Designing an antibody against a Rhodospirillales anti-sigma factor antagonist

This site mixes hydrophobic side chains with acidic and basic ones, spread over helices and loops, so a binder has to cover the nonpolar surface while finding partners for the polar groups it buries. The target is an anti-sigma factor antagonist from a Rhodospirillales bacterium, possibly a single domain of it. All structures and effects described here come from computation, with no experiment behind them.

Target sequence: MDLPSETTGDIVIISPAGRIDHNSAEVFTDAIVSHVDNCAESNQKAIIDMSGVTYMSSVGLRALMIAAKRSKELDVQIVVAGMQPEMKEIFEISRFHLIFDTYASVFDATTELSQ

Starting antibody Fv: VH: EVQLVESGGGVVQPGRSLRLSCAASGFTFSKYNMHWVRQAPGKGPEWVAVISDSGGATHSADSVKGRFTISRDNSFNTLYLQMNSLGPEDTAVYYCAREEPRDLGGYIFFDIGFWGQGTLVTVSS VL: QSVLTQPPSVSGAPGQRVTISCTGSSSNIGGGDFVHWYQQLPGRAPKLLIFDNNKRPSGVPDRFSGSKSGTSASLAITGLQTEDEAYYYCQSNDDSTIRWVFGGGTKVTVL

The two are predicted to dock like this:
């Protein structure tokens, strides 16, 4: 799957959507890691806009962990924004709120990263 | 010397309520997700519910959803299970259990690495 | 029925090798979720034996080993000893919702 993305200045906004489970996790992993690599090459920061994501399974969370590890290796700042209530629950139970800085909206995340 | 000590089990009639408690010691309780897991006689374990380290998120198995509520008090290092509308299918030993964070993304892969001794709940006319 | 399927019993003589299967589906083991194993001695609570498919916690002998392939996992016990007589349970997570799923258990009998 191609993840829709949009660039504003040095910030890339990546917008996955729908359910991310065992049916889509491999394609999702490849796509998000590719975005992290591109951000490293272009000296950009990334926002994962989760507003369109309705569910993420353990294998989907693993894809985010791979991306987080990759971003740390490449010194790319990556944050999460716009999570729906169920996703916030999943993040807290999985402790992903300790891995990613999270924001209520893409606007809030963009404002913080522009400083 | 991690310890988890359950209490509050007993014999109750169908339709009644019961509250289980679990006293935790030997570790920083507020840093761990906690679970209730039950085991009916002669059966394998059945996961019941999880609560996040802060208590801000909970999730329960479909078999108990709407009837059981997991909660915690991090000031008193205590985990709770409120069980309402009990039926015979709820008869089991109830274990308080600590989820173990693991290296290499110890935020994703959730084994239940430490279990208390259990408290027996019997639902019987 | 348990979401993960295990044989109800296996047996072996001291010193032999036994294996315990754990069969799931594409929504749990087959979807890439890790498998964990627990030992339950008679009258005791379960105790973690293997985590993350094949890793041993401190204090677990290397004669216990785990593996995973496809939708199934296996626990192997080599050099079987009389103290290994117990129930063994597998556990994983299910992709369809937030939940922890267990096998029904396998009794290991030492002859």
């Amino acid at each position: 799957m191609d993840l829709p993305s949009e660039t504003t200045g040095d910030i890339v906004i990546i917008s996955p959507a729908g359910r991310i489970d065992h049916n889509s996790a491999e394609v999702f992993t490849d796509a998000i890691v590719s975005h992290v690599d591109n951000c490293a090459e272009s000296n950009q920061k990334a926002i994962i806009d989760m507003s369109g994501v309705t569910y993420m399974s353990s294998v989907g969370l693993r894809a985010l962990m791979i991306a987080a590890k990759r971003s740390k290796e490449l010194d790319v700042q990556i944050v999460v924004a716009g999570m729906q209530p169920e996703m916030k629950e999943i993040f807290e139970i999985s402790r992903f709120h300790l891995i990613f800085d999270t924001y209520a909206s893409v606007f809030d995340a963009t404002t913080e990263l522009s400083q | 010397e991690v310890q988890l000590v359950e209490s509050g089990g007993g014999v109750v009639q169908p339709g009644r309520s019961l509250r289980l408690s679990c006293a935790a010691s030997g570790f920083t309780f507020s840093k761990y997700n906690m679970h209730w897991v039950r085991q009916a006689p002669g059966k394998g374990p059945e996961w019941v519910a999880v609560i996040s380290d802060s208590g801000g998120a909970t999730h329960s198995a479909d078999s108990v959803k709407g009837r059981f509520t997991i909660s915690r008090d991090n000031s008193f290092n205590t985990l709770y299970l409120q069980m309402n509308s009990l039926g015979p299918e709820d008869t089991a030993v109830y274990y308080c259990a600590r989820e173990e964070p693991r290296d290499l993304g110890g935020y994703i892969f959730f084994d239940i690495g430490f279990w208390g001794q259990g408290t027996l709940v019997t639902v019987s006319s | 029925q348990s979401v993960l399927t295990q044989p109800p019993s296996v047996s072996g003589a001291p010193g032999q090798r036994v294996t315990i299967s754990c069969t799931g589906s594409s929504s749990n083991i087959g979807g890439g979720d890790f498998v964990h194993w627990y030992q339950q001695l008679p009258g005791r609570a379960p105790k973690l034996l293997i985590f993350d498919n094949n890793k041993r916690p401190s204090g677990v002998p290397d004669r216990f080993s785990g593996s995973k392939s496809g939708t199934s996992a296996s626990l192997a016990i080599t050099g079987l000893q009389t103290e290994d007589e117990a129930y063994y349970y597998c556990q994983s997570n299910d992709d369809s919702t937030i939940r922890w799923v267990f096998g029904g258990g396998t009794k290991v009998t030492v002859l």

Binder residues are marked HC (heavy chain) or LC (light chain), and unmarked residues belong to the target. Numbering runs sequentially along each chain. Each step edits the best design so far and is compared with it.

The first step, HC V50I in CDR-H2, leaves predicted binding about the same. Both valine and isoleucine rest against I93, so the extra carbon finds no new partner, although LC D95 picks up contact with D21. The starting design is retained.

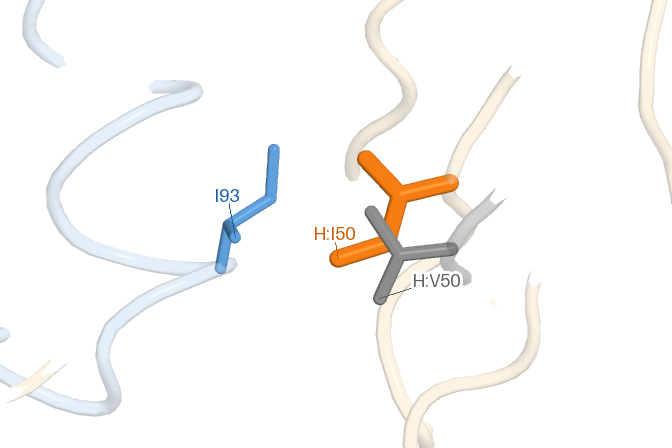
HC V50I beside target I93, with the old side chain gray, the new one orange and target residues blue. In every panel, a dashed line is a polar contact in that particular model; the discussion ignores those that don't recur across predictions.

With LC G31L in CDR-L1, predicted binding is weaker. Glycine only grazes H22 and V59, whereas leucine lies against H22 and its backbone hydrogen-bonds to R62. However, LC D95 loses contact with S57, and LC T97 loses its backbone hydrogen bond to Y55. The added bulk may be displacing the neighboring CDR-L3, and the edit is dropped.

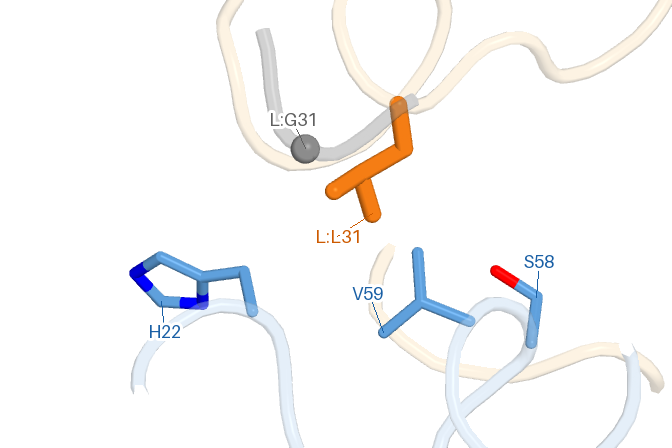
LC G31L with target H22, S58 and V59.

HC F109L, in CDR-H3, makes little difference to the modelled interaction. The phenylalanine leans on R62, while leucine has no consistent partner. That ring contact appears dispensable, but removing it gains nothing, so phenylalanine stays.

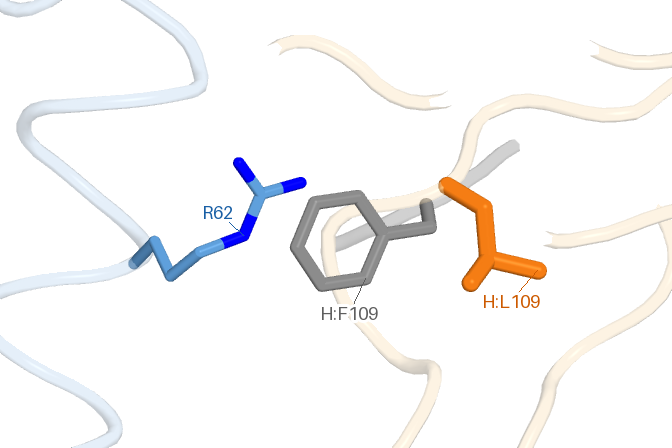
HC F109L with target R62.

LC S96D in CDR-L3 scores level with the best design so far. Like serine, aspartate only brushes R19 and Y55, and it forms no salt bridge with the arginine. Its neighbor LC D95 gains contact with H22, but the edit is not adopted.

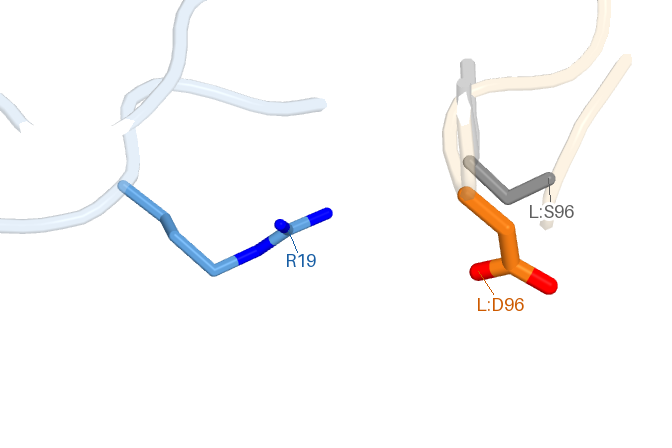
LC S96D with target R19.

At the same position, LC S96T also leaves predicted binding essentially unchanged. Threonine's backbone hydrogen-bonds to R19, and further backbone bonds appear from HC G105 to K69 and from LC I98 to Y55. These bring no net benefit, perhaps because they merely replace bonds to water.

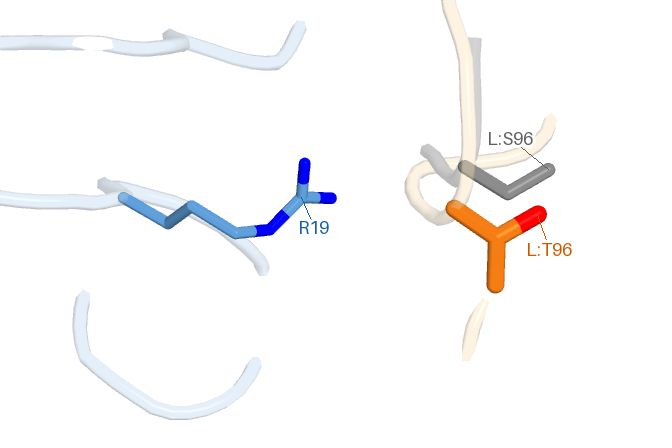
LC S96T with target R19.

Removing the side chain with LC S96G has no clear effect on the modelled interaction. Only a faint contact with Y55 remains. Since serine, aspartate, threonine and glycine fare alike, this side chain probably contributes little, and serine is kept.

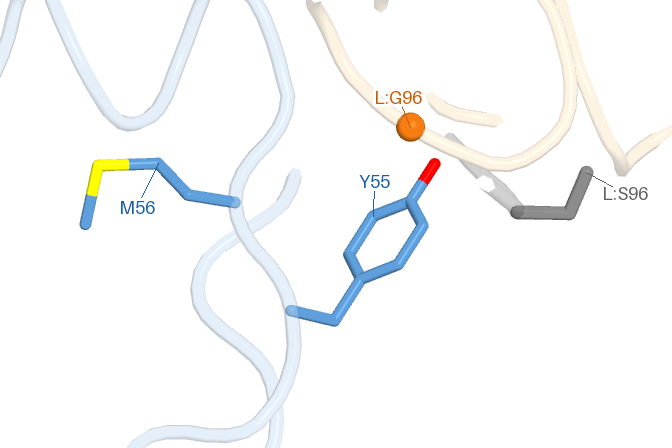
LC S96G near target Y55 and M56, with the old binder laid onto the new pose.

HC I108L in CDR-H3 gives comparable predicted binding. Isoleucine sits against L61, R62 and F96, and leucine keeps only F96. Hydrophobic contact with F96 may be the useful part, though neither residue tests its removal. Isoleucine remains.

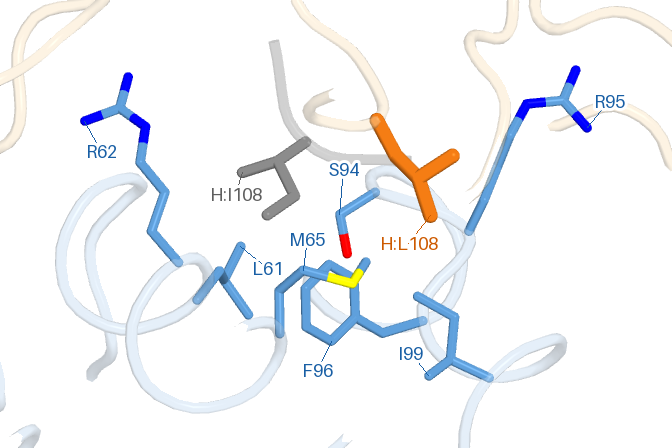
HC I108L among target L61, R62, M65 and F96.

After HC S52R in CDR-H2, the modelled interaction gets much weaker. Serine fits against E92 and hydrogen-bonds to it. Arginine might seem a natural partner for glutamate, but the complex can no longer be placed with confidence, so its contacts are unknown. A plausible inference is that there is room for a small hydroxyl and not for a long charged side chain. The edit is discarded.

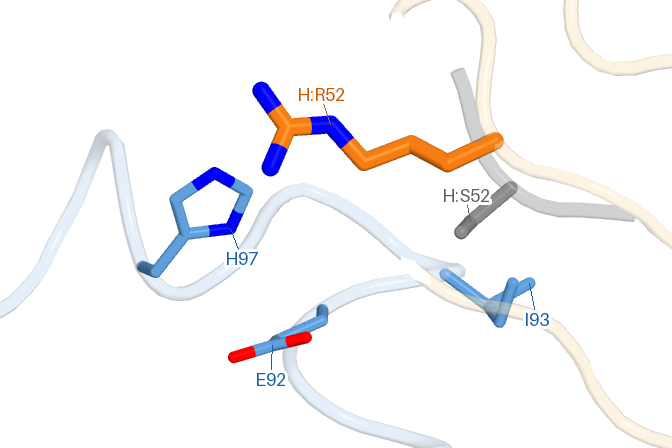
HC S52R with target E92, I93 and H97.

LC D33N in CDR-L1 scores about the same as the best design so far. Both residues hydrogen-bond to S58, which suggests that this contact needs no negative charge. Aspartate stays in place.

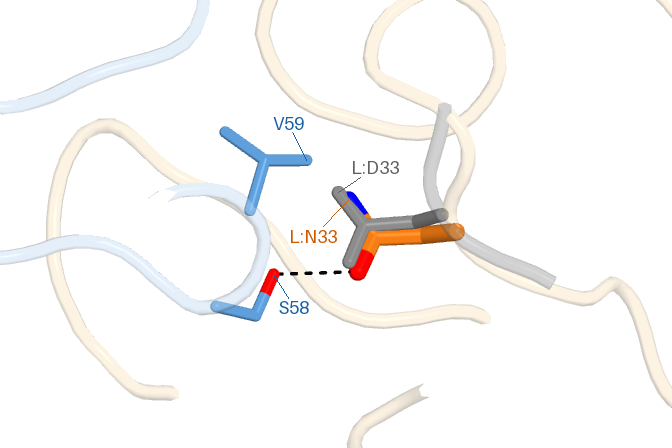
LC D33N with target S58 and V59.

Predicted binding holds steady with HC E99Y in CDR-H3. A salt bridge to R95 gives way to tyrosine lying against that arginine, and LC D95 loses its backbone bond to Y55. Either the ring compensates or the salt bridge is worth little. The edit is not carried forward.

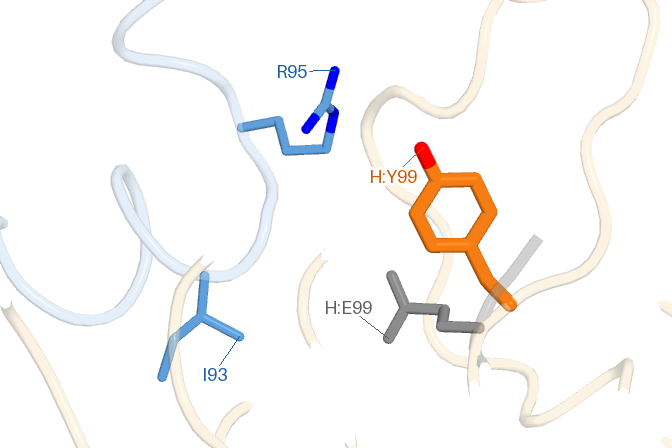
HC E99Y with target I93 and R95.

LC D95N in CDR-L3 makes predicted binding weaker. Aspartate hydrogen-bonds to the H22 backbone and to S58, rests on S57, and bonds to Y55 through its own backbone. Asparagine only skims Y55, S57 and S58, while the LC T97 bond to Y55 and the HC A57 contact with E89 disappear. The two side chains are nearly the same size, so the carboxylate, with both oxygens accepting hydrogen bonds, probably holds this network together. Aspartate is retained.

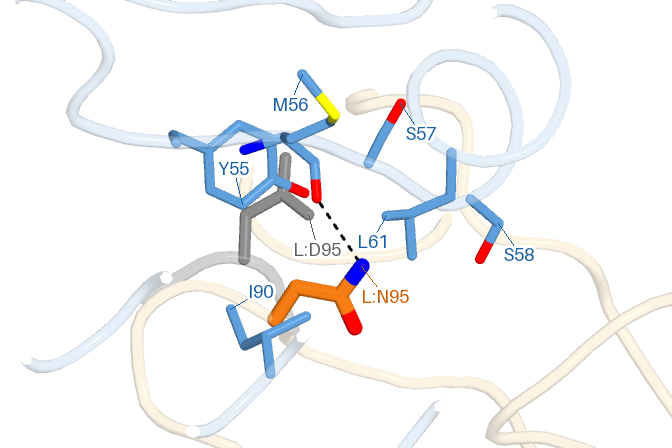
LC D95N with target Y55, S57 and S58, with the old binder laid onto the new pose.

Further along CDR-L3, LC I98T leaves the modelled interaction much as it was. Isoleucine touches I90, whereas the smaller, polar threonine just reaches Y55. LC T97 loses its bond to Y55 and HC F109 gains contact with L61. Isoleucine's contact seems to be modest or readily offset, and the edit is set aside.

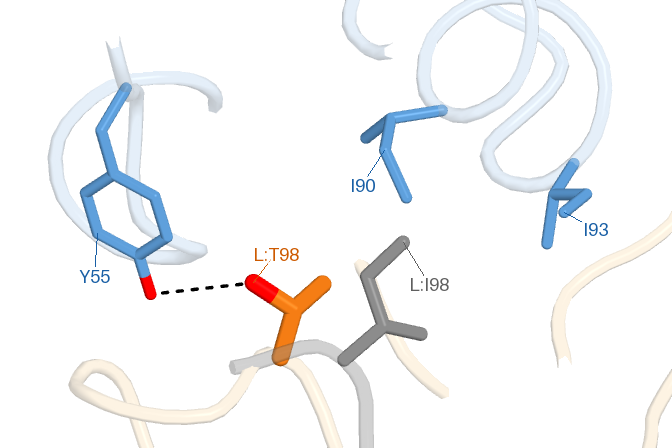
LC I98T with target Y55, I90 and I93.

HC Y32F in CDR-H1 produces no real change in predicted binding. Either ring is only marginally in contact with R95, so the hydroxyl appears to do little for the interface. The starting design is still the best design so far.

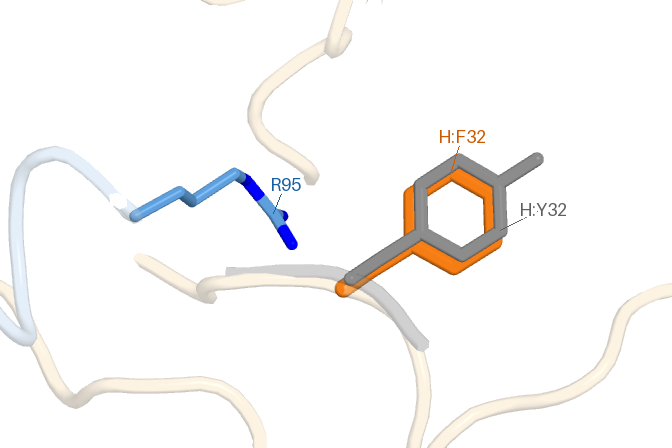
HC Y32F with target R95.

With LC I98F in CDR-L3, the modelled interaction gets stronger. Phenylalanine keeps the I90 contact, extends to I93 and makes a backbone hydrogen bond to Y55, while LC D95 gains a hydrogen bond to S57. The larger ring probably fills hydrophobic space that neither isoleucine nor threonine spans, and may steady the loop as well. This becomes the best design so far.

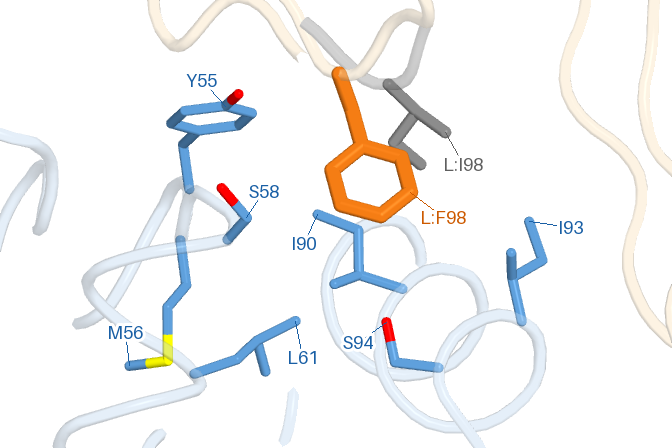
LC I98F among target Y55, L61, I90 and I93.

On that background, HC G56L in CDR-H2 leaves predicted binding about level. Glycine's backbone hydrogen bond to E92 is lost, and leucine makes only glancing contact there. The bond appears expendable, but the larger side chain offers no advantage and is not kept.

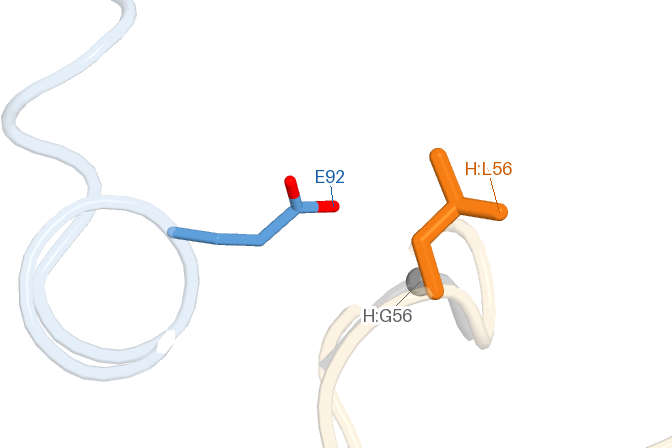
HC G56L with target E92.

LC D95Y in CDR-L3 scores far below the best design so far. Tyrosine lies against S57 and S58 but loses aspartate's hydrogen bonds to H22, Y55 and S57. The backbone bonds from LC S96 to R19 and from LC T97 and LC F98 to Y55 go too. As with asparagine, losing the carboxylate seems to unseat the loop, and the ring's bulk probably adds to the damage. The edit is rejected.

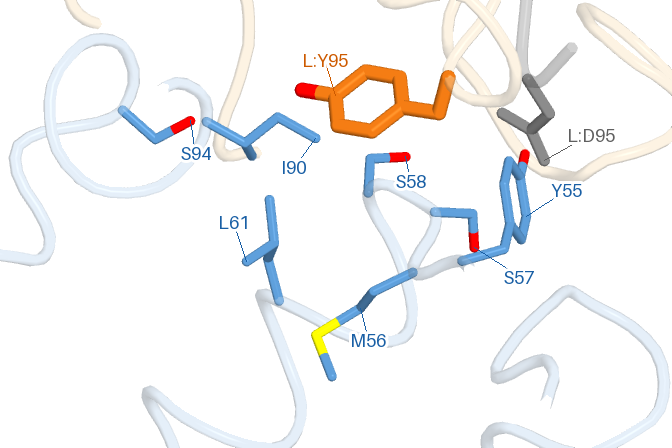
LC D95Y with target Y55, S57 and S58, with the old binder laid onto the new pose.

Predicted binding is stronger with HC G105D in CDR-H3. Both glycine and aspartate barely reach K69, and no salt bridge forms. Elsewhere, HC F110 settles against S94, LC F34 meets R62, and LC D95 comes close to the like-charged D21. Longer-range attraction to K69 or a shift in the loop could contribute, but the local contacts do not explain the gain. The edit is kept.

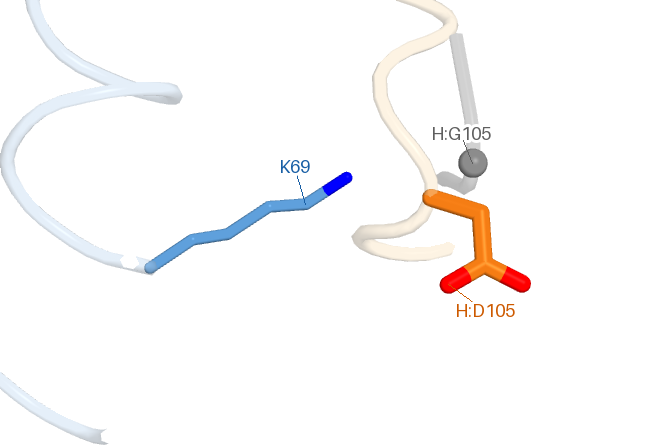
HC G105D with target K69.

The best design overall carries LC I98F and HC G105D. Its predicted binding is much stronger than that of the starting design, and its interface is modelled with confidence.

Final sequence: VH: EVQLVESGGGVVQPGRSLRLSCAASGFTFSKYNMHWVRQAPGKGPEWVAVISDSGGATHSADSVKGRFTISRDNSFNTLYLQMNSLGPEDTAVYYCAREEPRDLDGYIFFDIGFWGQGTLVTVSS VL: QSVLTQPPSVSGAPGQRVTISCTGSSSNIGGGDFVHWYQQLPGRAPKLLIFDNNKRPSGVPDRFSGSKSGTSASLAITGLQTEDEAYYYCQSNDDSTFRWVFGGGTKVTVL

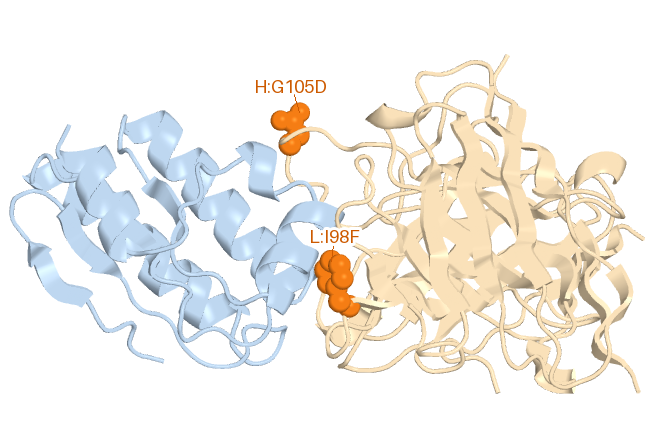
The final complex, with the target pale blue, the binder pale orange and the side chains that differ from the start as orange spheres.

For this target, the predictions favor a CDR-L3 that combines polar anchoring with hydrophobic cover. LC 95 needs its aspartate, which in the final model hydrogen-bonds to H22 and S57 while the loop's backbone engages R19 and Y55. LC 98 does best as phenylalanine, whose ring lies against Y55, S57, L61, I90 and I93. On the heavy chain, the predictions favor the small serine at HC 52 facing E92, and aspartate over glycine at HC 105 near K69. Aliphatic residues at HC 50 and HC 108 cover I93 and F96, with some freedom in shape.

The substitutions tried at HC 32, 56, 99 and 109 and at LC 33 and 96 are tolerated without predicted gain. The changes to avoid are replacing the carboxylate at LC 95, even with its amide, placing arginine at HC 52, and adding leucine's bulk at LC 31.